Engineer: A phenylalanine in a loop, near a lysine-rich helix, marks this site on the large ribosomal subunit protein eL18.

The target is: MGKKAIIKMKNQLVLKLVGELKKSSKKNKAPIWAKLAELAVKPSSVKRVVNITRISRLTKENDVIIVPGKVLGTGILLHKITLCSFSISNSAAKKILGAGGKILSFKEMVEKFPTGKDVVIIG

The starting nanobody is: EVQLVESGGGVVQPGGSLRLSCAASGFILRDYIMYWYRQAAGIERELIASINMDGDTEYADSVKGRFTISRDNSENTMYLQMNSLRAEDTGLYYCVKFSDNYFGSDDEENVWGQGTLVTVSS

Modelled complex:
Amino acid sequence: MGKKAIIKMKNQLVLKLVGELKKSSKKNKAPIWAKLAELAVKPSSVKRVVNITRISRLTKENDVIIVPGKVLGTGILLHKITLCSFSISNSAAKKILGAGGKILSFKEMVEKFPTGKDVVIIG
Amino acid sequence: EVQLVESGGGVVQPGGSLRLSCAASGFILRDYIMYWYRQAAGIERELIASINMDGDTEYADSVKGRFTISRDNSENTMYLQMNSLRAEDTGLYYCVKFSDNYFGSDDEENVWGQGTLVTVSS
């Protein structure tokens, strides 16, 4: 009973996110947001899980990335990045912020990088 | 270290108002979808409101138009403004952080507060 209500409310939130991403993709002629809208509706069982070790290996100082999945805290990060993700563990968030980085919502990511130029999807 | 502490509950007459607070520590509240639940005696918990990282909100039909969820990111605190209170709103109110924002109902790393009691009585 409680799980059905949370799933329904999360589905409404996902639909709002999808609508805003699709609108942003069309407005800014930026296919990355449409791709993210597509990934947002996929079942959680197929979404990628990415840890700090992998992020550290795939990124450099000041990189701007989106993980369309869950970010977990295993690993060491010694350079700052800007990250947006569907989910992030508390430990991963602390490591990103501790390295001088930033965590953005999808709305903030679109505002700062409307065309998606130099934004890389990991995962 | 990750904690949620509710406050602001009390006794109020029907038609009255209360503002509940949910202070978060050990994590940045804005990075997660946050929820309010309530539980009346003998009834299972009811999900009543949510707010996502961008400030978009959703409400259960039972409270829509009467309750407003909000947050203050500088205080790392979420609020529930409850107006036009009714006897059926009596219960223990919890704030909740789920670990998965846009995934399905994954209960890993979920954090619940202790709750704050709201009593609506004439």
């Amino acid at each position: 009973m409680g799980k059905k209500a949370i799933i329904k409310m999360k589905n409404q939130l996902v639909l709002k996110l999808v609508g805003e991403l699709k609108k942003s993709s069309k407005k800014n002629k930026a296919p990355i947001w449409a791709k993210l809208a597509e990934l947002a509706v996929k079942p959680s069982s197929v979404k990628r899980v990415v840890n700090i070790t992998r992020i550290s290996r795939l990124t450099k100082e000041n990189d701007v990335i989106i993980v369309p999945g869950k970010v977990l805290g295993t690993g060491i990060l010694l350079h700052k990045i800007t990250l947006c993700s569907f989910s992030i563990s508390n430990s991963a968030a602390k490591k990103i912020l501790g390295a001088g980085g930033k965590i953005l919502s999808f709305k903030e990511m679109v505002e700062k990088f409307p065309t998606g130029k130099d934004v890389v999807i990991i995962g | 270290e990750v904690q949620l502490v509710e406050s602001g509950g009390g006794v109020v007459q029907p038609g009255g108002s209360l503002r509940l607070s949910c202070a978060a520590s050990g994590f940045i509240l804005r990075d997660y979808i946050m929820y309010w639940y309530r539980q009346a005696a003998g009834i299972e918990r009811e999900l009543i409101a949510s707010i996502n990282m961008d400030g978009d909100t959703e409400y259960a039909d039972s409270v829509k138009g009467r309750f407003t969820i909000s947050r203050d990111n500088s205080e790392n605190t979420m609020y529930l403004q409850m107006n036009s209170l009714r006897a059926e709103d009596t219960g223990l109110y919890y704030c909740v952080k789920f670990s998965d924002n846009y995934f399905g109902s994954d209960d890993e790393e979920n954090v619940w507060g202790q709750g704050t009691l709201v009593t609506v009585s004439s």

Analyst: The structures and outcomes here all come from computer prediction, and none is measured. Numbering is sequential along each chain, with no antibody scheme.

Engineer: Binder F98 and F103, in CDR3, rest on target I6 and on target S44, K47, G69, K70 and S87 respectively. True or false: with F98E and F103I, predicted binding is weaker.

Analyst: True, so the start remains the baseline. This mutant has no reliable pose, leaving no contacts to show which substitution is responsible.

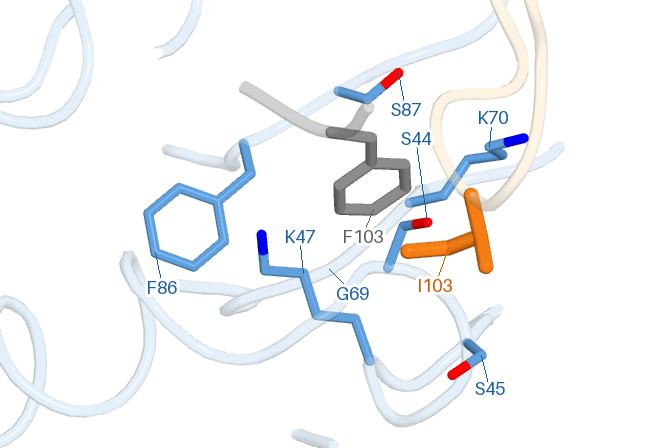
F103I is laid onto the baseline pose near target K47, K70 and S87, with the old side chain gray, the new one orange and target residues blue. Only one of the repeated predictions is pictured each time, with dashes for its possible hydrogen bonds; the discussion ignores those that don't recur across predictions.

Engineer: In CDR2, N52 lies against target L13, and Y59 grazes target M9. Would N52Y with Y59R make binding worse or better?

Analyst: Far worse, by prediction, with no dependable pose. Tyrosine may be too large beside L13, but Y59R could also be the cause.

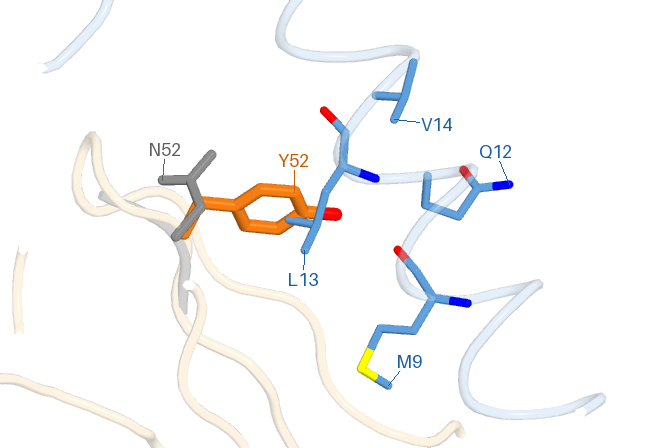
N52Y is laid onto the baseline pose near target M9, Q12 and L13.

Engineer: Does F98D alone, replacing the ring against target I6, weaken or strengthen the grip?

Analyst: It greatly strengthens the predicted grip, and this mutant becomes the baseline. D98 only brushes target K10, but binder M53 now meets target I103, L104 and S105, while binder I33 leaves target L13. Shedding the ring may let the nanobody settle differently, with a short acid tolerated near the lysine. F98E comes paired with F103I, so the two acids cannot be compared directly.

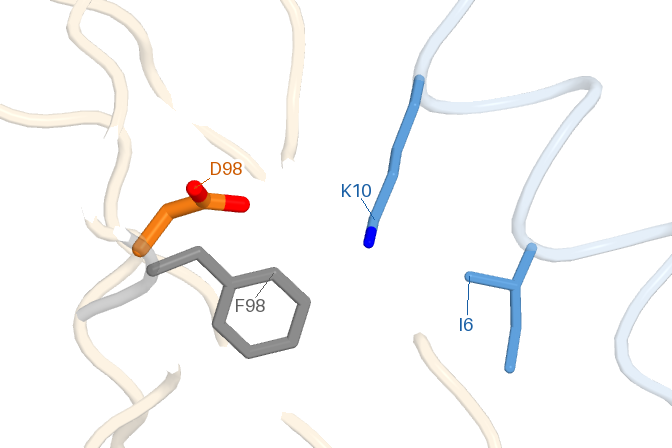
F98D is shown with target I6 and K10.

Engineer: D54 in CDR2 hydrogen-bonds to target S105 and the backbone of F106 and K107. Y102 in CDR3 nestles against target L17, F86 and F106. Characterise the effect of D54Q with Y102K.

Analyst: Strongly unfavourable: modelled binding suffers, and the pose is uncertain. Lysine probably suits that hydrophobic patch poorly, and glutamine may miss the aspartate's bonds, but their effects cannot be separated.

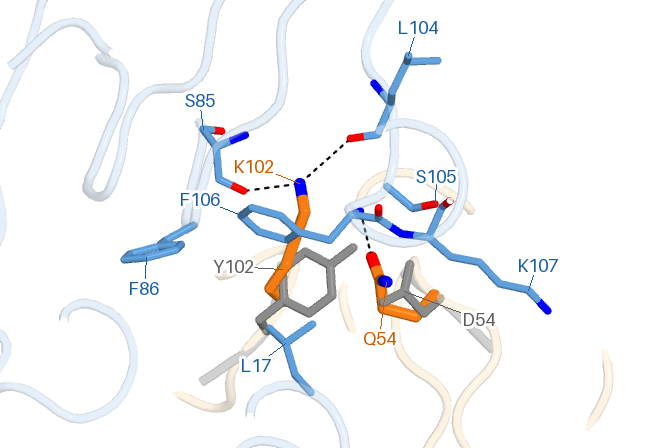
Y102K and D54Q are shown with target L17, F86, S105, F106 and K107.

Engineer: N101 in CDR3 pairs its backbone with target F86 and hydrogen-bonds to the backbone of S87 and I88. Determine whether binding rises after N101L.

Analyst: No, predicted binding falls. Leucine keeps the F86 pairing and lies along F86, S87 and I88, but the other bonds disappear. The amide's polar contacts seem worth more here than extra hydrophobic surface.

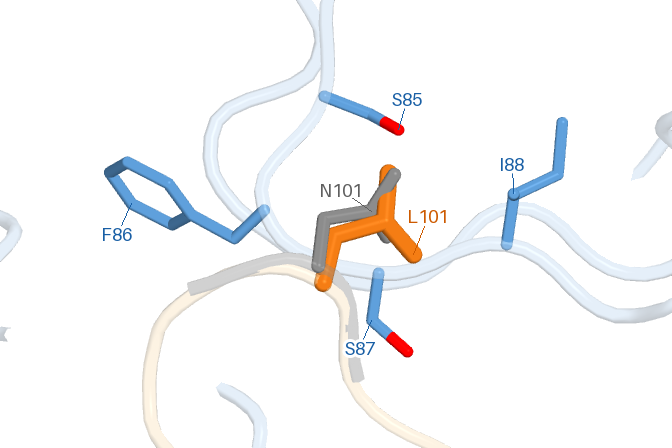
N101L is shown with target F86, S87 and I88.

Engineer: Its neighbour D100 touches and hydrogen-bonds to target S87. What happens to binding with D100P?

Analyst: It is predicted to decrease sharply. Proline contacts target I88 and makes a backbone bond there, while binder Y32 loses its bonds to the backbone of target I88 and N90. The rigid ring may shift CDR3 and disturb CDR1.

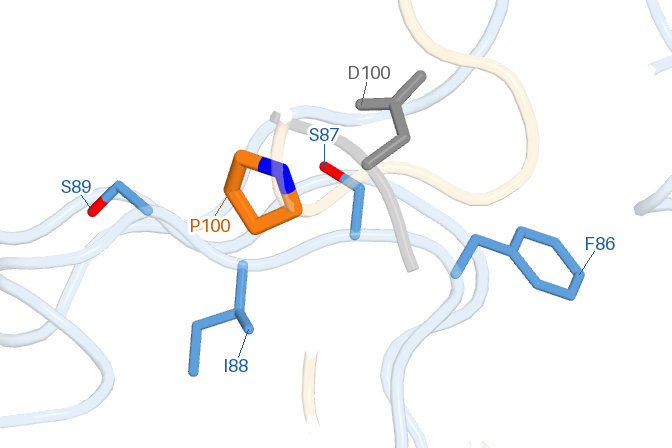
D100P is shown with target S87, I88 and S89.

Engineer: R30 in CDR1 bonds to the backbone of target I103 and forms a salt bridge with target E108. True or false: the R30Q mutant binds less tightly than the baseline.

Analyst: True, far less tightly in the prediction. Glutamine finds no lasting contact, probably because it lacks arginine's reach and charge.

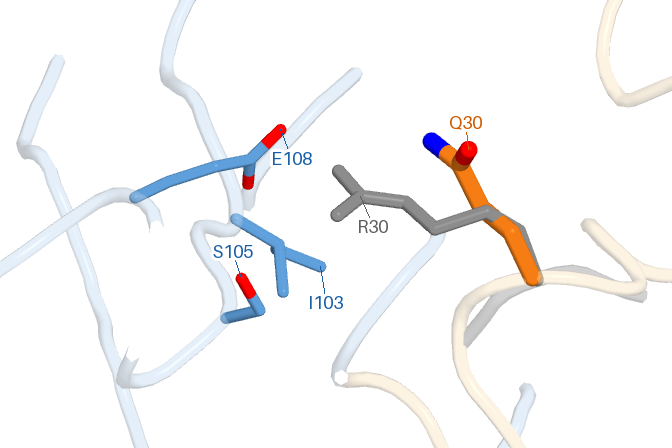
R30Q is shown with target I103, S105 and E108.

Engineer: Y32 in CDR1 leans on target I88 and bonds to the backbone of I88, S89 and N90. Binder F103 now touches target V14, A40, K47 and F86. Would Y32R with F103L be worse or better?

Analyst: Far better in predicted binding, and both join F98D in the baseline. R32 keeps the I88 contacts and hydrogen-bonds to N90. L103 keeps V14, A40 and F86 but leaves K47. Arginine may suit the loop's polar groups and leucine the hydrophobic patch, though neither earns the credit alone.

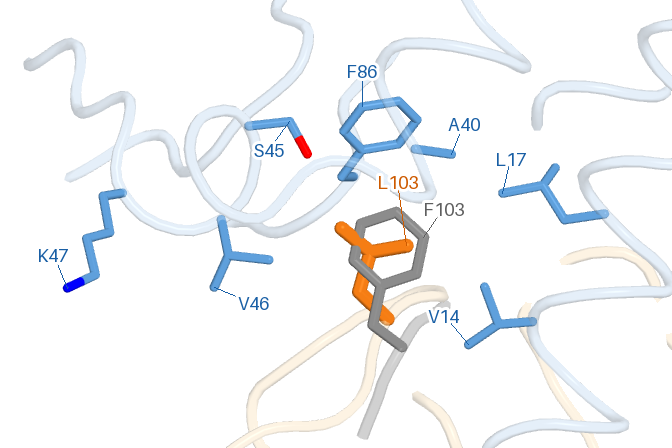
F103L is shown with target V14, A40, K47 and F86.

Engineer: S99 in CDR3 only skims target S87 and I88. Does S99M weaken or strengthen the grip?

Analyst: It weakens the modelled grip. Methionine reaches target K70 and S89, but binder N101 slips off target S87 and binder L103 off target A40. The added bulk may displace its neighbours.

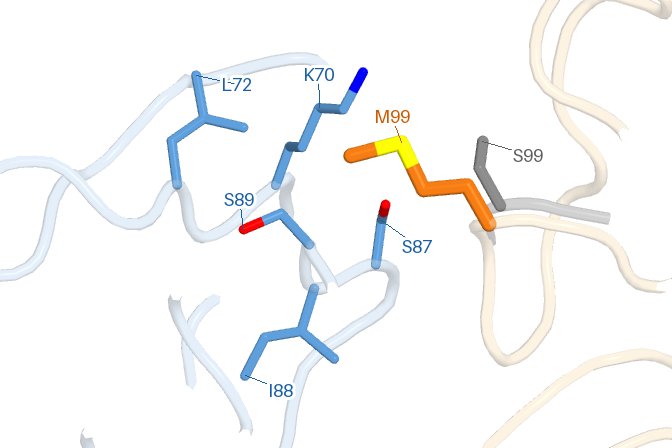
S99M is shown with target K70, S87, I88 and S89.

Engineer: Binder N101 and Y102 both bond backbone to backbone with target F86, and Y102 also covers target L17 and F106. Characterise N101E with Y102V.

Analyst: Very unfavourable: predicted binding suffers, and no clear pose emerges. An acid may sit badly beside the target backbone, or valine may leave the hydrophobic patch unfilled, or both.

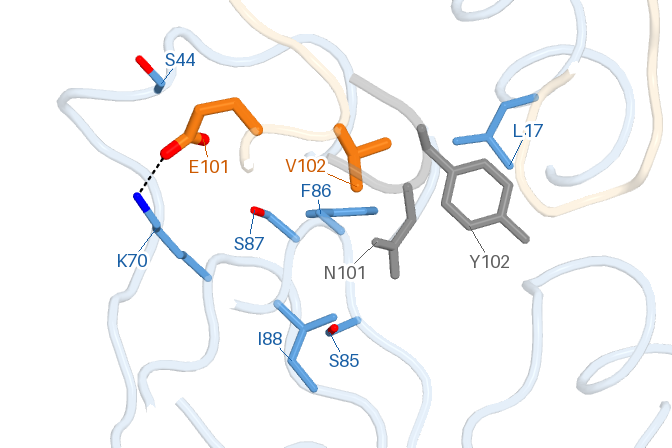
Y102V and N101E are shown with target L17, F86, S87 and I88.

Engineer: D107 in CDR3 forms a salt bridge with target K10. Does binding rise after D107Y?

Analyst: No, computed binding falls steeply. Tyrosine holds no stable contact, and binder N101 loses its backbone pairing with target F86. Binder D98 takes up a bridge to K10, apparently without making up the loss.

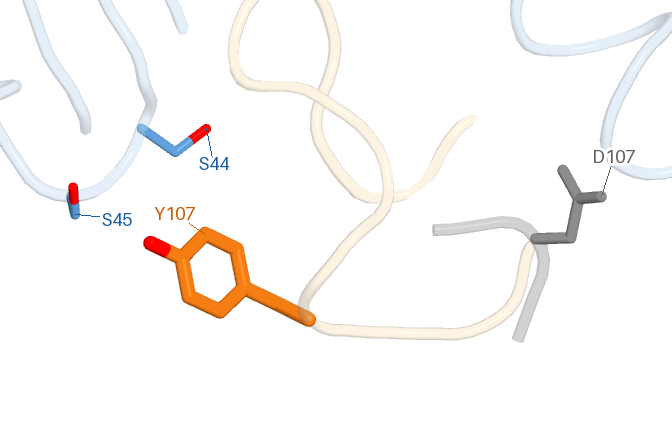
D107Y is shown near target S44 and S45, with the old binder laid onto the new pose.

Engineer: E58 in CDR2 lies along target M9, Q12 and L13 and bridges to K16. Binder L103 sits against target V14, A40 and F86. What happens with E58R and L103D?

Analyst: Predicted binding decreases greatly. R58 bonds to the Q12 backbone but loses the K16 bridge, while D103 trades A40 and F86 for a bridge to target K47. Both like-charge repulsion and lost hydrophobic contact could contribute.

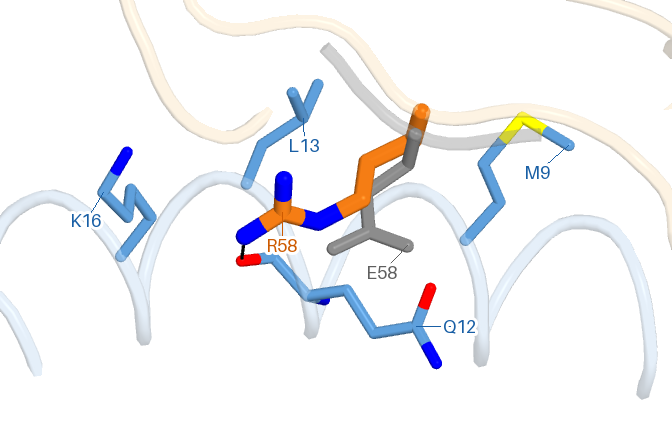
E58R is shown with target M9, Q12, L13 and K16.

Engineer: R30G replaces the arginine holding target I103 and E108, and L103F replaces the leucine on target V14, A40 and F86. True or false: together they loosen binding.

Analyst: True, predicted binding is far weaker, and the pose changes. G30 has no persistent partner, and F103 touches target K47 and F86. Losing arginine is a plausible cause, given R30Q, but this mutant does not isolate it.

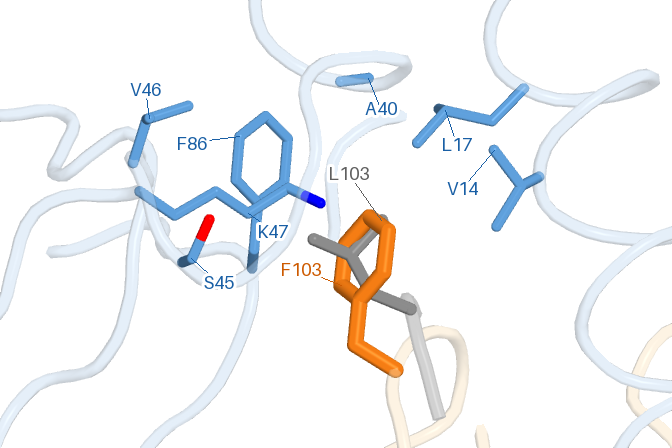
L103F is shown with target V14, A40, K47 and F86.

Engineer: Binder Y59 grazes target M9, and binder D107 pairs with target K10. Would Y59H with D107T be worse or better?

Analyst: Worse, as modelled. H59 still grazes M9, T107 hardly reaches K10, and binder L103 loses target A40. The missing salt bridge is the likelier cause, in keeping with D107Y, though histidine may contribute.

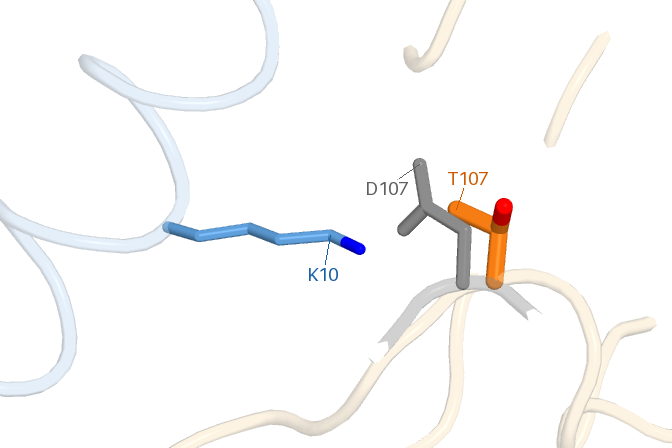
D107T is shown with target K10.

Engineer: Binder N101 lies on target F86 and S87, and E109 in CDR3 bridges to target K70. Do N101Q and E109W weaken or strengthen the grip?

Analyst: They greatly weaken the predicted grip. Q101 bonds to target S85 but loses the F86 backbone pairing, and W109 makes no steady contact. The longer amide may misalign the loop, and the lost bridge may add to the cost.

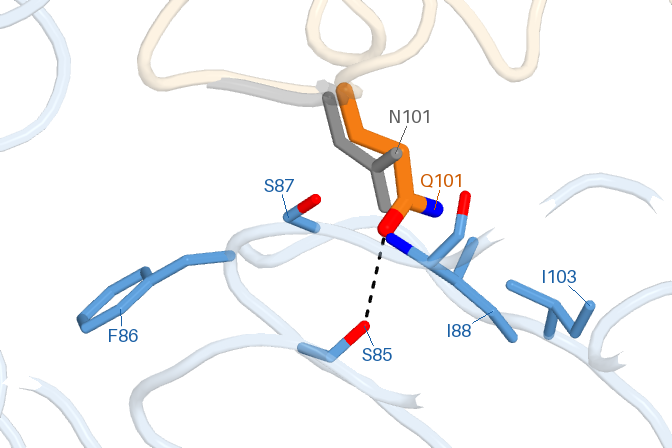
N101Q is shown with target S85, F86, S87 and I88.

Engineer: Binder N52 still rests on target L13. Characterise N52F.

Analyst: Strongly unfavourable: computed binding suffers, with no trustworthy pose to inspect. Together with the N52Y mutant, this suggests too little room for an aromatic ring.

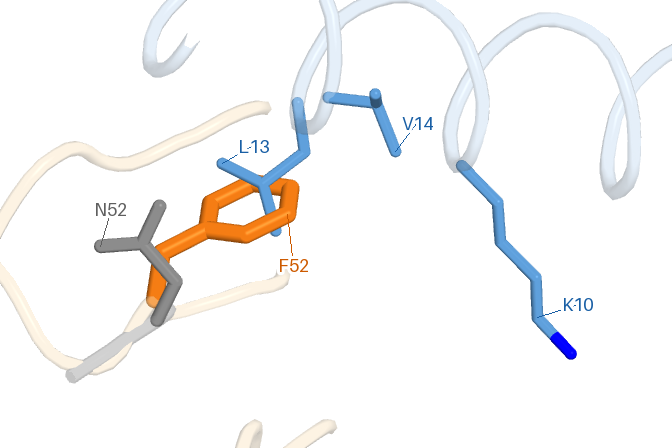
N52F is laid onto the baseline pose near target K10, L13 and V14.

Engineer: Which design ranks highest?

Analyst: The mutant carrying Y32R, F98D and F103L, which has a confidently modelled interface and is predicted to bind far better than the start.

Its sequence is: EVQLVESGGGVVQPGGSLRLSCAASGFILRDRIMYWYRQAAGIERELIASINMDGDTEYADSVKGRFTISRDNSENTMYLQMNSLRAEDTGLYYCVKDSDNYLGSDDEENVWGQGTLVTVSS

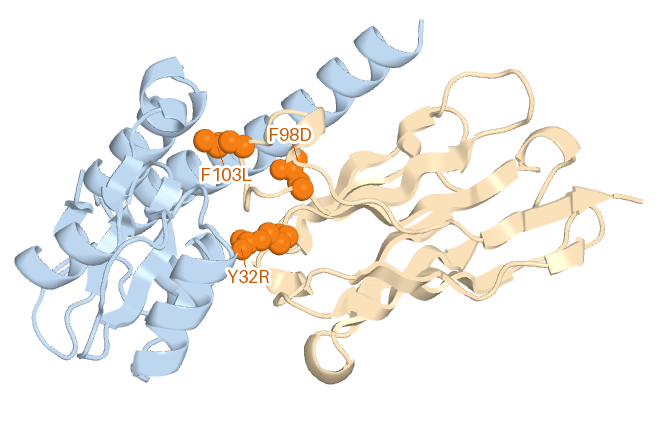
The whole complex shows the target in pale blue and the binder in pale orange, with the Y32R, F98D and F103L side chains as orange spheres.

Engineer: What does this target want from a binder?

Analyst: The predictions favour hydrophobic contact around target F86, with binder Y102 against target L17 and F106, and binder L103 against target V14 and A40. Short polar side chains flank that patch: binder D100 and N101 along the target's F86 and S87, and binder D54 at target S105 to K107. Complementary charges lie further out, with binder R30 facing target E108, and binder E58, D107 and E109 facing target K16, K10 and K70 respectively. Aspartate is favoured over phenylalanine at binder position 98, while R32, on target I88 and N90, is supported jointly with L103. The evidence for binder D54, E58, Y102 and E109 also comes only from paired substitutions.

On the binder, the predictions argue against aromatic rings at 52, methionine at 99, proline at 100, replacing the asparagine at 101, placing charges on the hydrophobic patch, and giving up the salt bridges.